The target is an HTH hxlR-type domain-containing protein from Bacillales.

Target sequence: MRPKLKHTYQIPSEATLDVLGGKWKTLILCQLYYGPKRTSELKKQMPDISQKILTQQLRELEEDGIVIRTVYSQVPPKVEYELSELGESLKPIMDLMCEWGERYLRGEIPGK

Starting minibinder sequence: SFEVLPVLKKHFPQYEPQLRMMMAFPGEFDRESLLRQARVTLEDISKEDSPKAREAAEALRKLIAELEAEIAQ

Backbone model:
């Protein structure tokens, strides 16, 4: 449940930037593009993040409704994260951000 | 232009989005961070012995060498 936003927003795009805030959340979402991942798999692919920070980032993404955390009844327990439907809707936005950045770094006009 | 991204997208698409994001935002992700990620990706891909894995590993090794040269200066 997400009964309230974290902030009062003046412009809708502020909510988008707030959800994607910080360098780690976009990388986590990129890791989940093609299916669910365990925390250990995410950590392995993000060598500069601490376990504590990764756990915090995942908690925030879950609270924002962007990722779904699933606990499988096993020994030891298996925990996976995957993009929610809302999280999936962010993929085109992140892809366009990459496209724009790539063209900007090359000195090109995006879309031309 | 980095040849590694098309090769990964074709053969190992799960590794492409994060490397692409890091390359598109060099102010946020410096060359040392990108190098560390490329090495982790190479390690994972090298566990598979296949023509596609060898092609991807070759592209990653070229990227790694370029980054190492840039950092060394």
């Amino acid at each position: 449940m997400r009964p309230k936003l974290k902030h009062t927003y003046q412009i809708p795009s502020e909510a988008t930037l707030d959800v994607l805030g910080g360098k780690w959340k976009t990388l986590i979402l990129c890791q989940l593009y093609y299916g669910p991942k365990r925390t250990s798999e995410l950590k392995k692919q993000m060598p500069d993040i601490s376990q504590k920070i990764l756990t915090q980032q995942l908690r925030e993404l879950e609270e924002d409704g962007i990722v779904i955390r699933t606990v499988y009844s096993q020994v030891p327990p298996k925990v996976e994260y995957e993009l929610s439907e809302l999280g999936e809707s962010l993929k085109p936005i992140m892809d366009l951000m990459c496209e724009w950045g790539e063209r900007y770094l090359r000195g090109e006009i995006p879309g031309k | 232009s980095f040849e590694v991204l098309p090769v990964l997208k074709k053969h190992f698409p799960q590794y492409e989005p994060q490397l692409r994001m890091m390359m598109a935002f060099p102010g946020e992700f410096d060359r040392e961070s990108l190098l560390r990620q490329a090495r982790v990706t190479l390690e994972d891909i090298s566990k598979e012995d296949s023509p596609k894995a060898r092609e991807a590993a070759e592209a990653l090794r070229k990227l790694i060498a370029e980054l190492e040269a840039e950092i060394a200066q």

All structures and binding outcomes here are computed predictions, not measurements.

Trial 1. In the starting binder, our first reference, loop residues F25 and E28 touch target M97 and K23, respectively. Could F to M at position 25, with E to L at position 28, cost the binder some of its modelled grip?

Prediction: Yes, the grip loosens greatly, and no reliable pose emerges. Either loop contact may matter, but the paired mutations cannot be judged separately.

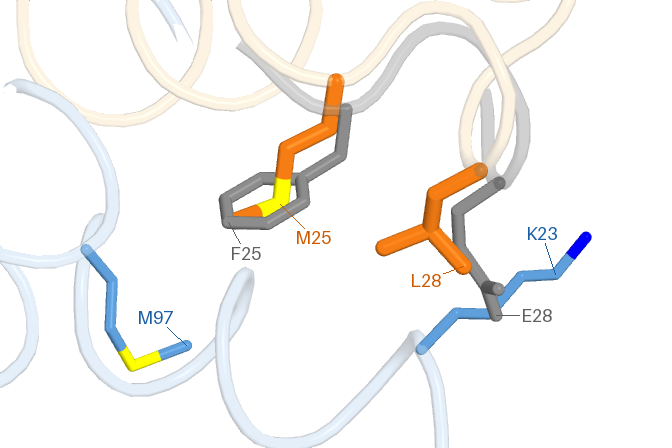
F25M and E28L overlaid on the reference pose near target K23 and M97, with old side chains gray, new ones orange and target residues blue. Each close-up shows one of several predicted models, with close polar atoms joined by dashes; some don't hold up in repeat predictions, and the text doesn't count them.

Trial 2. Binder R20, in helix 2, rests against target C98 and forms a salt bridge with E102. Does Y in place of this R at position 20 lose or gain predicted affinity?

Prediction: It loses a great deal, leaving the binder's placement uncertain. A neutral ring cannot replace the salt bridge, which probably contributes.

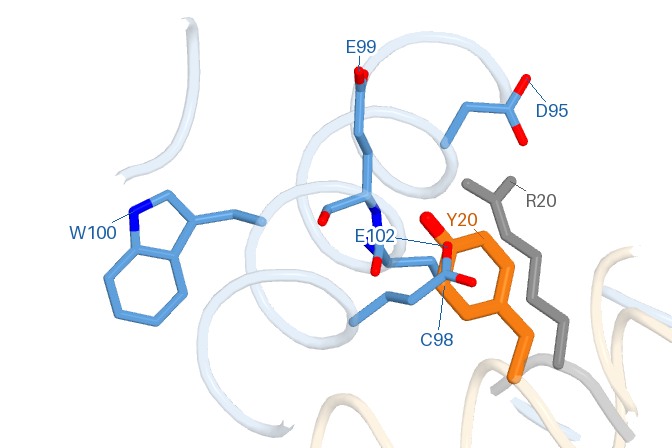
R20Y beside target C98 and E102.

Trial 3. Binder R20 pairs with target E102, while loop residue P26 leans on target L105. Is any binding benefit expected from R to K at position 20 plus P to W at position 26?

Prediction: None. The pair is a major liability, with no dependable pose. Lysine keeps the charge but may lack arginine's reach, or tryptophan may disrupt the loop.

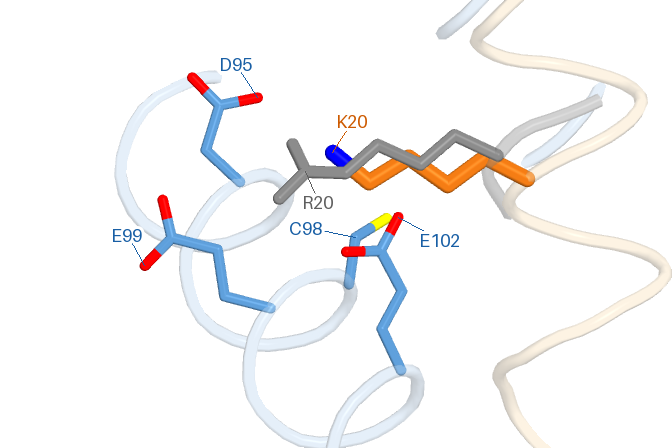
R20K beside target C98 and E102.

Trial 4. Binder M21, in helix 2, nestles among target T26, L27, C30, M94 and C98. Is modelled binding impaired by M to F at position 21?

Prediction: Not at all; it is enhanced. F21 touches the same residues except L27, and its rigid ring may fill this largely nonpolar patch better. This variant becomes the reference.

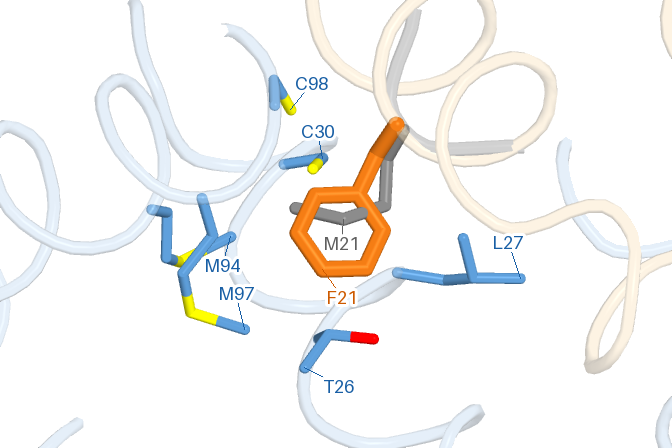
M21F among target T26, L27, C30, M94, M97 and C98.

Trial 5. Binder Q37, in helix 3, hydrogen-bonds to target Q45. How would Q to D at position 37 change the binder's computed engagement?

Prediction: It weakens engagement sharply, and no convincing complex forms. Aspartate is shorter, charged and unable to donate a side-chain hydrogen bond, so it may be a poor partner for Q45.

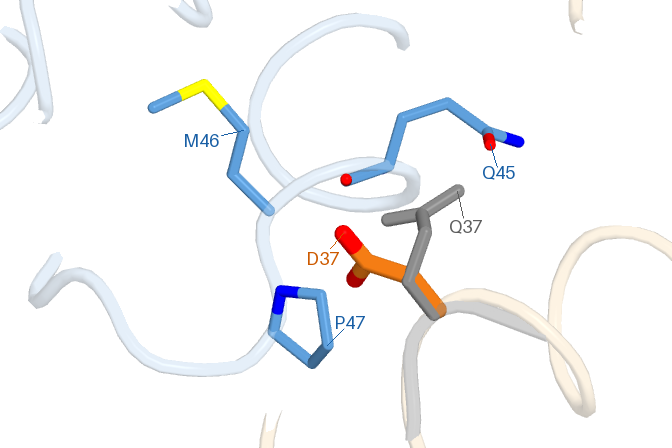
Q37D overlaid on the reference pose near target Q45, M46 and P47.

Trial 6. Binder R20 still reaches target C98 and E102. If we mutate R to T at position 20, do we lose predicted affinity?

Prediction: Yes, affinity falls steeply, and the pose is unresolved. Short, neutral threonine gives up the salt bridge, as tyrosine does, suggesting that this charge pair matters.

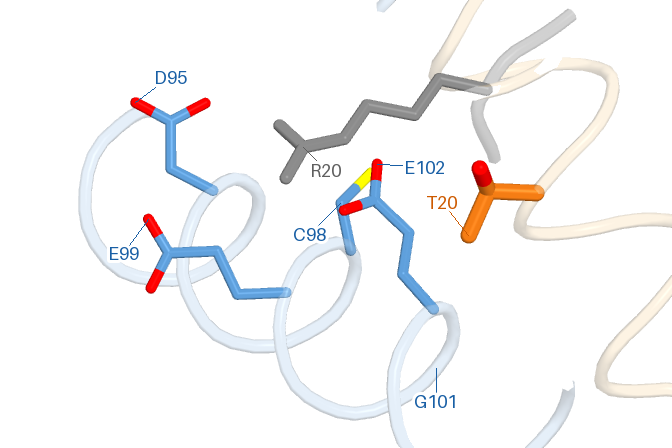
R20T near target C98 and E102.

Trial 7. Binder R36, in helix 3, forms a salt bridge with target D48. Could R to M at position 36 cost the binder some modelled grip?

Prediction: Yes, the grip loosens greatly. M36 lies against target P47 and D48, but that packing apparently cannot repay the lost charge attraction.

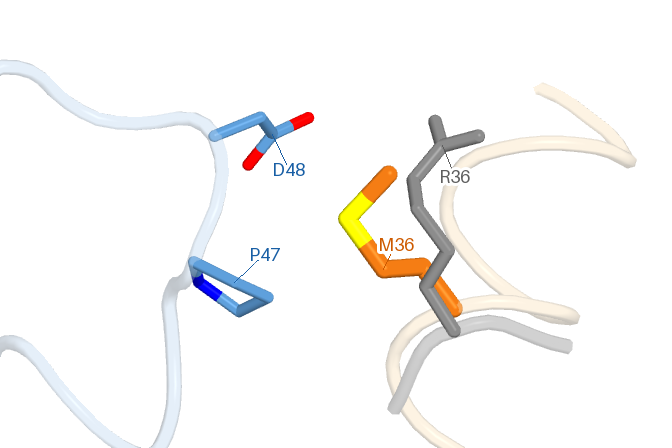
R36M beside target P47 and D48.

Trial 8. Binder A24, in helix 2, sits against target C98. Does A to R at position 24 lose or gain predicted affinity relative to the reference?

Prediction: It loses heavily, with no trustworthy pose. A long, charged side chain probably does not fit where a methyl group meets the target helix.

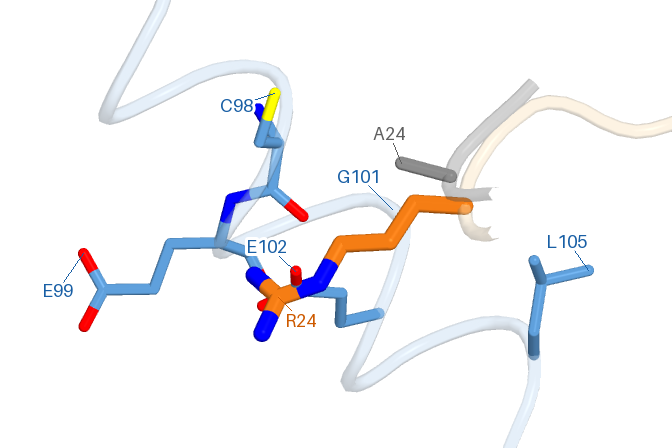
A24R overlaid on the reference pose near target C98, G101, E102 and L105.

Trial 9. Binder loop residue F29 touches target K23 and L27, and binder Q37 hydrogen-bonds to target Q45. Is any binding benefit expected from F to W at position 29 with Q to R at position 37?

Prediction: None. Together they are a severe liability, and the binder cannot be placed reliably. The larger ring may crowd the loop, or arginine may spoil the hydrogen bond; neither mutation is isolated.

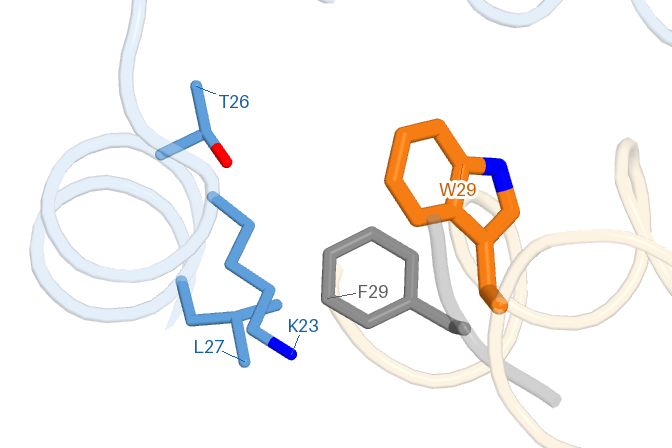
F29W overlaid on the reference pose near target K23, T26 and L27.

Trial 10. Binder E28 lies against target K23. Is modelled binding impaired by E to P at position 28?

Prediction: Yes, badly, and no clear pose remains. Proline removes a negative charge near the lysine and restricts the loop's backbone, either of which could be responsible.

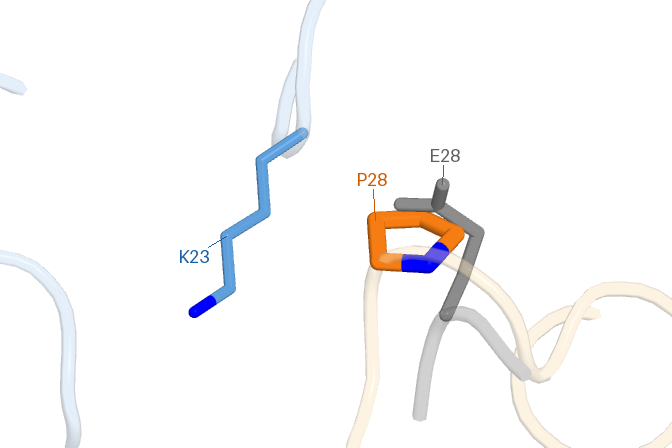
E28P beside target K23.

Trial 11. Binder P17, in helix 2, tucks against target C30, Y33 and Y34, while binder F25 meets target M97. How would P to Y at position 17 with F to N at position 25 change computed engagement?

Prediction: Engagement weakens greatly, leaving the complex ill-defined. Tyrosine may be too large for proline's niche, and polar asparagine may suit methionine poorly, though their shares are unknown.

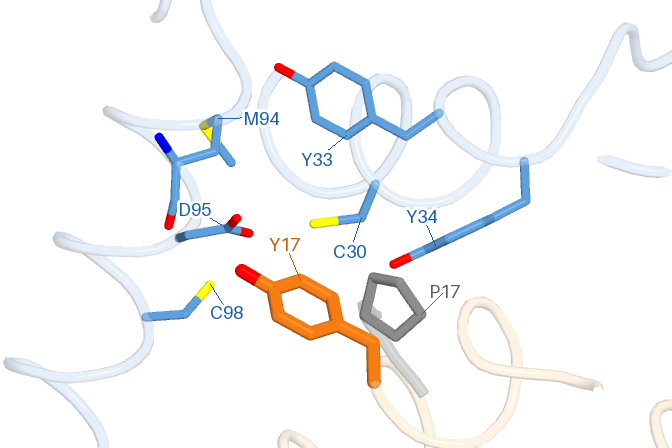
P17Y near target C30, Y33 and Y34.

Trial 12. Binder T41, in helix 3, only grazes target Q45. If we mutate T to I at position 41, do we lose predicted affinity?

Prediction: No, we gain it, and the mutation joins F21 in the reference. I41 also just grazes Q45, so the contacts do not explain the gain. Isoleucine might stabilize the binder's own helix.

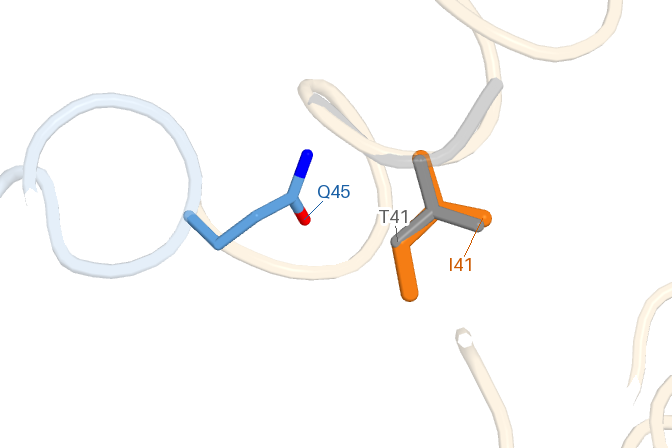
T41I near target Q45.

Trial 13. Binder P6, in helix 1, has no consistent target contact, while binder F29 rests on target K23 and L27. Could P to E at position 6 with F to Y at position 29 cost some modelled grip?

Prediction: No, the grip tightens, and both mutations enter the reference. Y29 keeps the packing and adds hydrogen bonds to target T26 and the backbone of K23, while binder F21 now reaches target M97. E6 finds no lasting partner on the target. The new hydroxyl is a plausible cause, but neither mutation is tested alone.

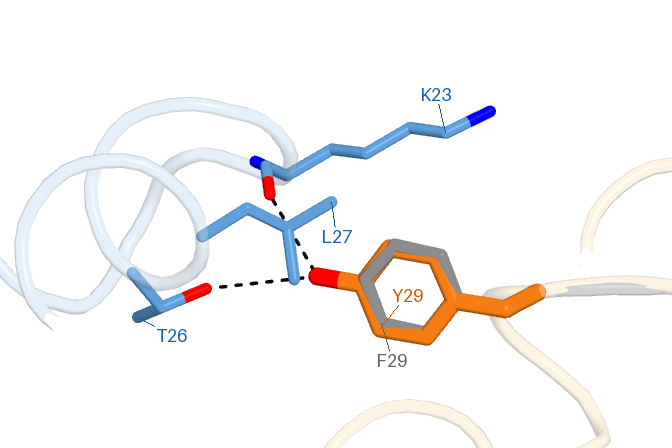
F29Y beside target K23, T26 and L27.

Trial 14. Binder F21 contacts target T26, C30, M94, M97 and C98. Does F to L at position 21 lose or gain predicted affinity?

Prediction: It loses affinity. L21 keeps T26, C30 and C98 but no longer reaches the target's methionines, suggesting that it is too small to span the patch as the ring does.

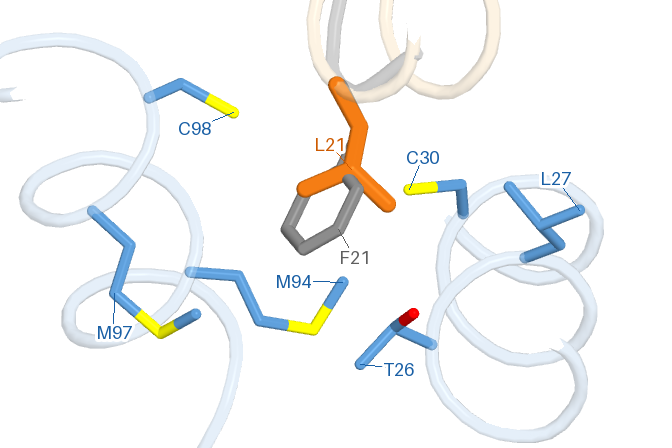
F21L among target T26, C30, M94, M97 and C98.

Trial 15. Binder P26 leans on target L105. Is any binding benefit expected from P to L at position 26?

Prediction: None. It is a serious liability. L26 holds no stable target contact, and binder E28 and Y29 both let go of target K23, including the backbone hydrogen bond. Proline's rigidity probably positions the whole loop.

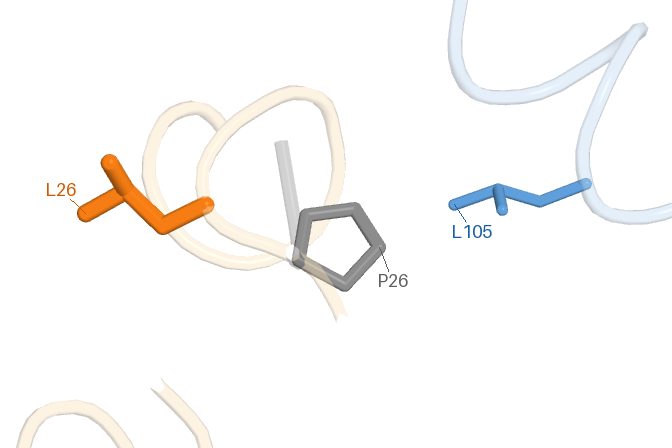
P26L near target L105.

Trial 16. Binder P17 meets target C30, Y33 and Y34, and binder R20 meets target C98 and E102. Is modelled binding impaired by P to I at position 17 with R to E at position 20?

Prediction: Yes, severely, with no credible pose. Glutamate likely repels E102, consistent with earlier losses at position 20, although isoleucine may also contribute.

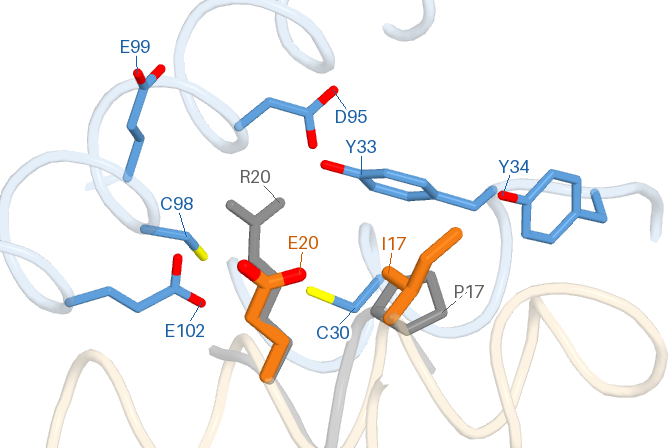
P17I and R20E overlaid on the reference pose near target C30, Y33, Y34, C98 and E102.

Trial 17. Binder P13, in helix 2, rests against target Y34. How would P to E at position 13 change computed engagement?

Prediction: It weakens engagement greatly, and the pose becomes uncertain. Proline's compact ring probably suits the aromatic surface better than a flexible, charged chain does.

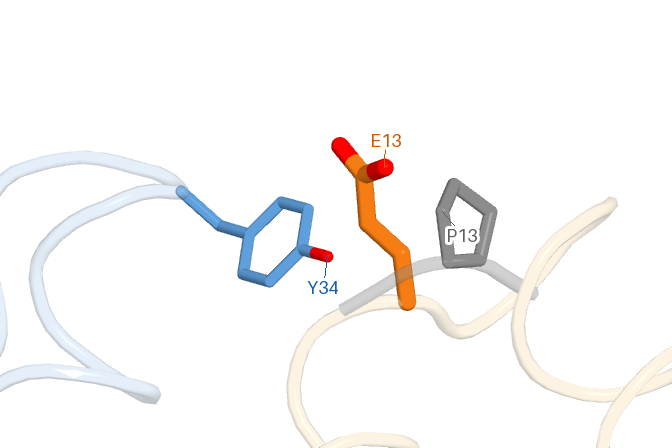
P13E beside target Y34.

Trial 18. The methyl group of binder A24 lies by target C98. If we mutate A to G at position 24, do we lose predicted affinity?

Prediction: Yes, affinity drops sharply, with no settled pose. Glycine may sacrifice both packing and helix stability. Since arginine also fares poorly, this site seems to need a small side chain.

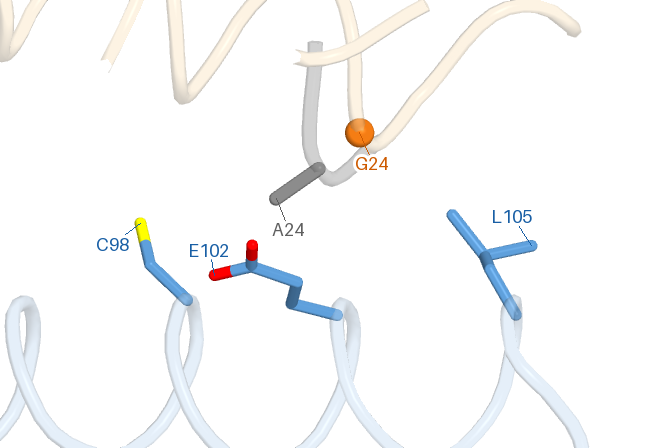
A24G near target C98, E102 and L105.

Trial 19. Binder L5, in helix 1, only brushes target E102. Could L to F at position 5 cost the binder some modelled grip?

Prediction: Yes, the grip loosens greatly. F5 brushes E102 just as lightly, so the contacts offer no explanation. The ring might disturb the binder's internal packing.

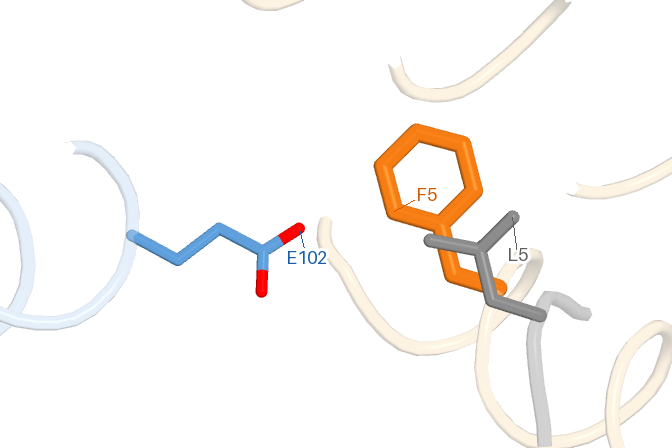
L5F near target E102.

The best design is the reference from trial 13, predicted to bind far better than the start. It carries P to E at position 6, M to F at position 21, F to Y at position 29 and T to I at position 41.

Final sequence: SFEVLEVLKKHFPQYEPQLRFMMAFPGEYDRESLLRQARVILEDISKEDSPKAREAAEALRKLIAELEAEIAQ

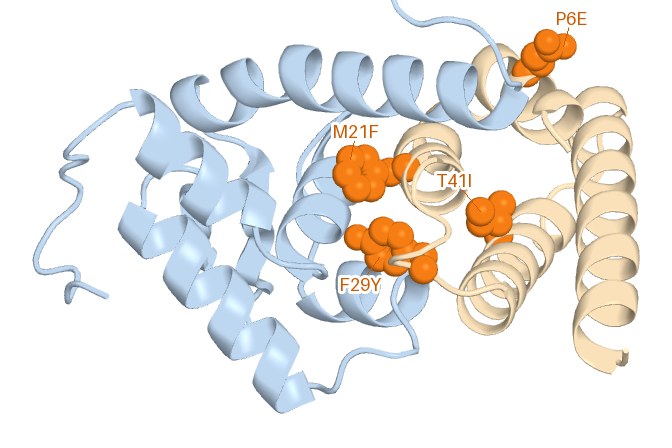
The final complex, with the target pale blue, the binder pale orange and side chains that differ from the start as orange spheres.

The predictions favor a binder whose helix 2 fits closely against the target's nonpolar surface: aromatic F21 spanning target C30, M94, M97 and C98, small A24 against target C98, and P13 against target Y34. In the binder's loop, they favor rigid P26, E28 beside target K23, and Y29, which both packs and hydrogen-bonds. Binder P17 and F25 also look worth keeping, although they, like position 29, are changed only in pairs. Binder I41 is favored without any new target contact.

Around this core, the predictions favor binder arginines at positions 20 and 36, facing target E102 and D48, and a glutamine at position 37 to hydrogen-bond with target Q45. They argue against removing those positive charges, shrinking the ring at position 21, putting a long side chain or none at position 24, altering the loop's backbone by adding or removing proline, and placing phenylalanine at position 5.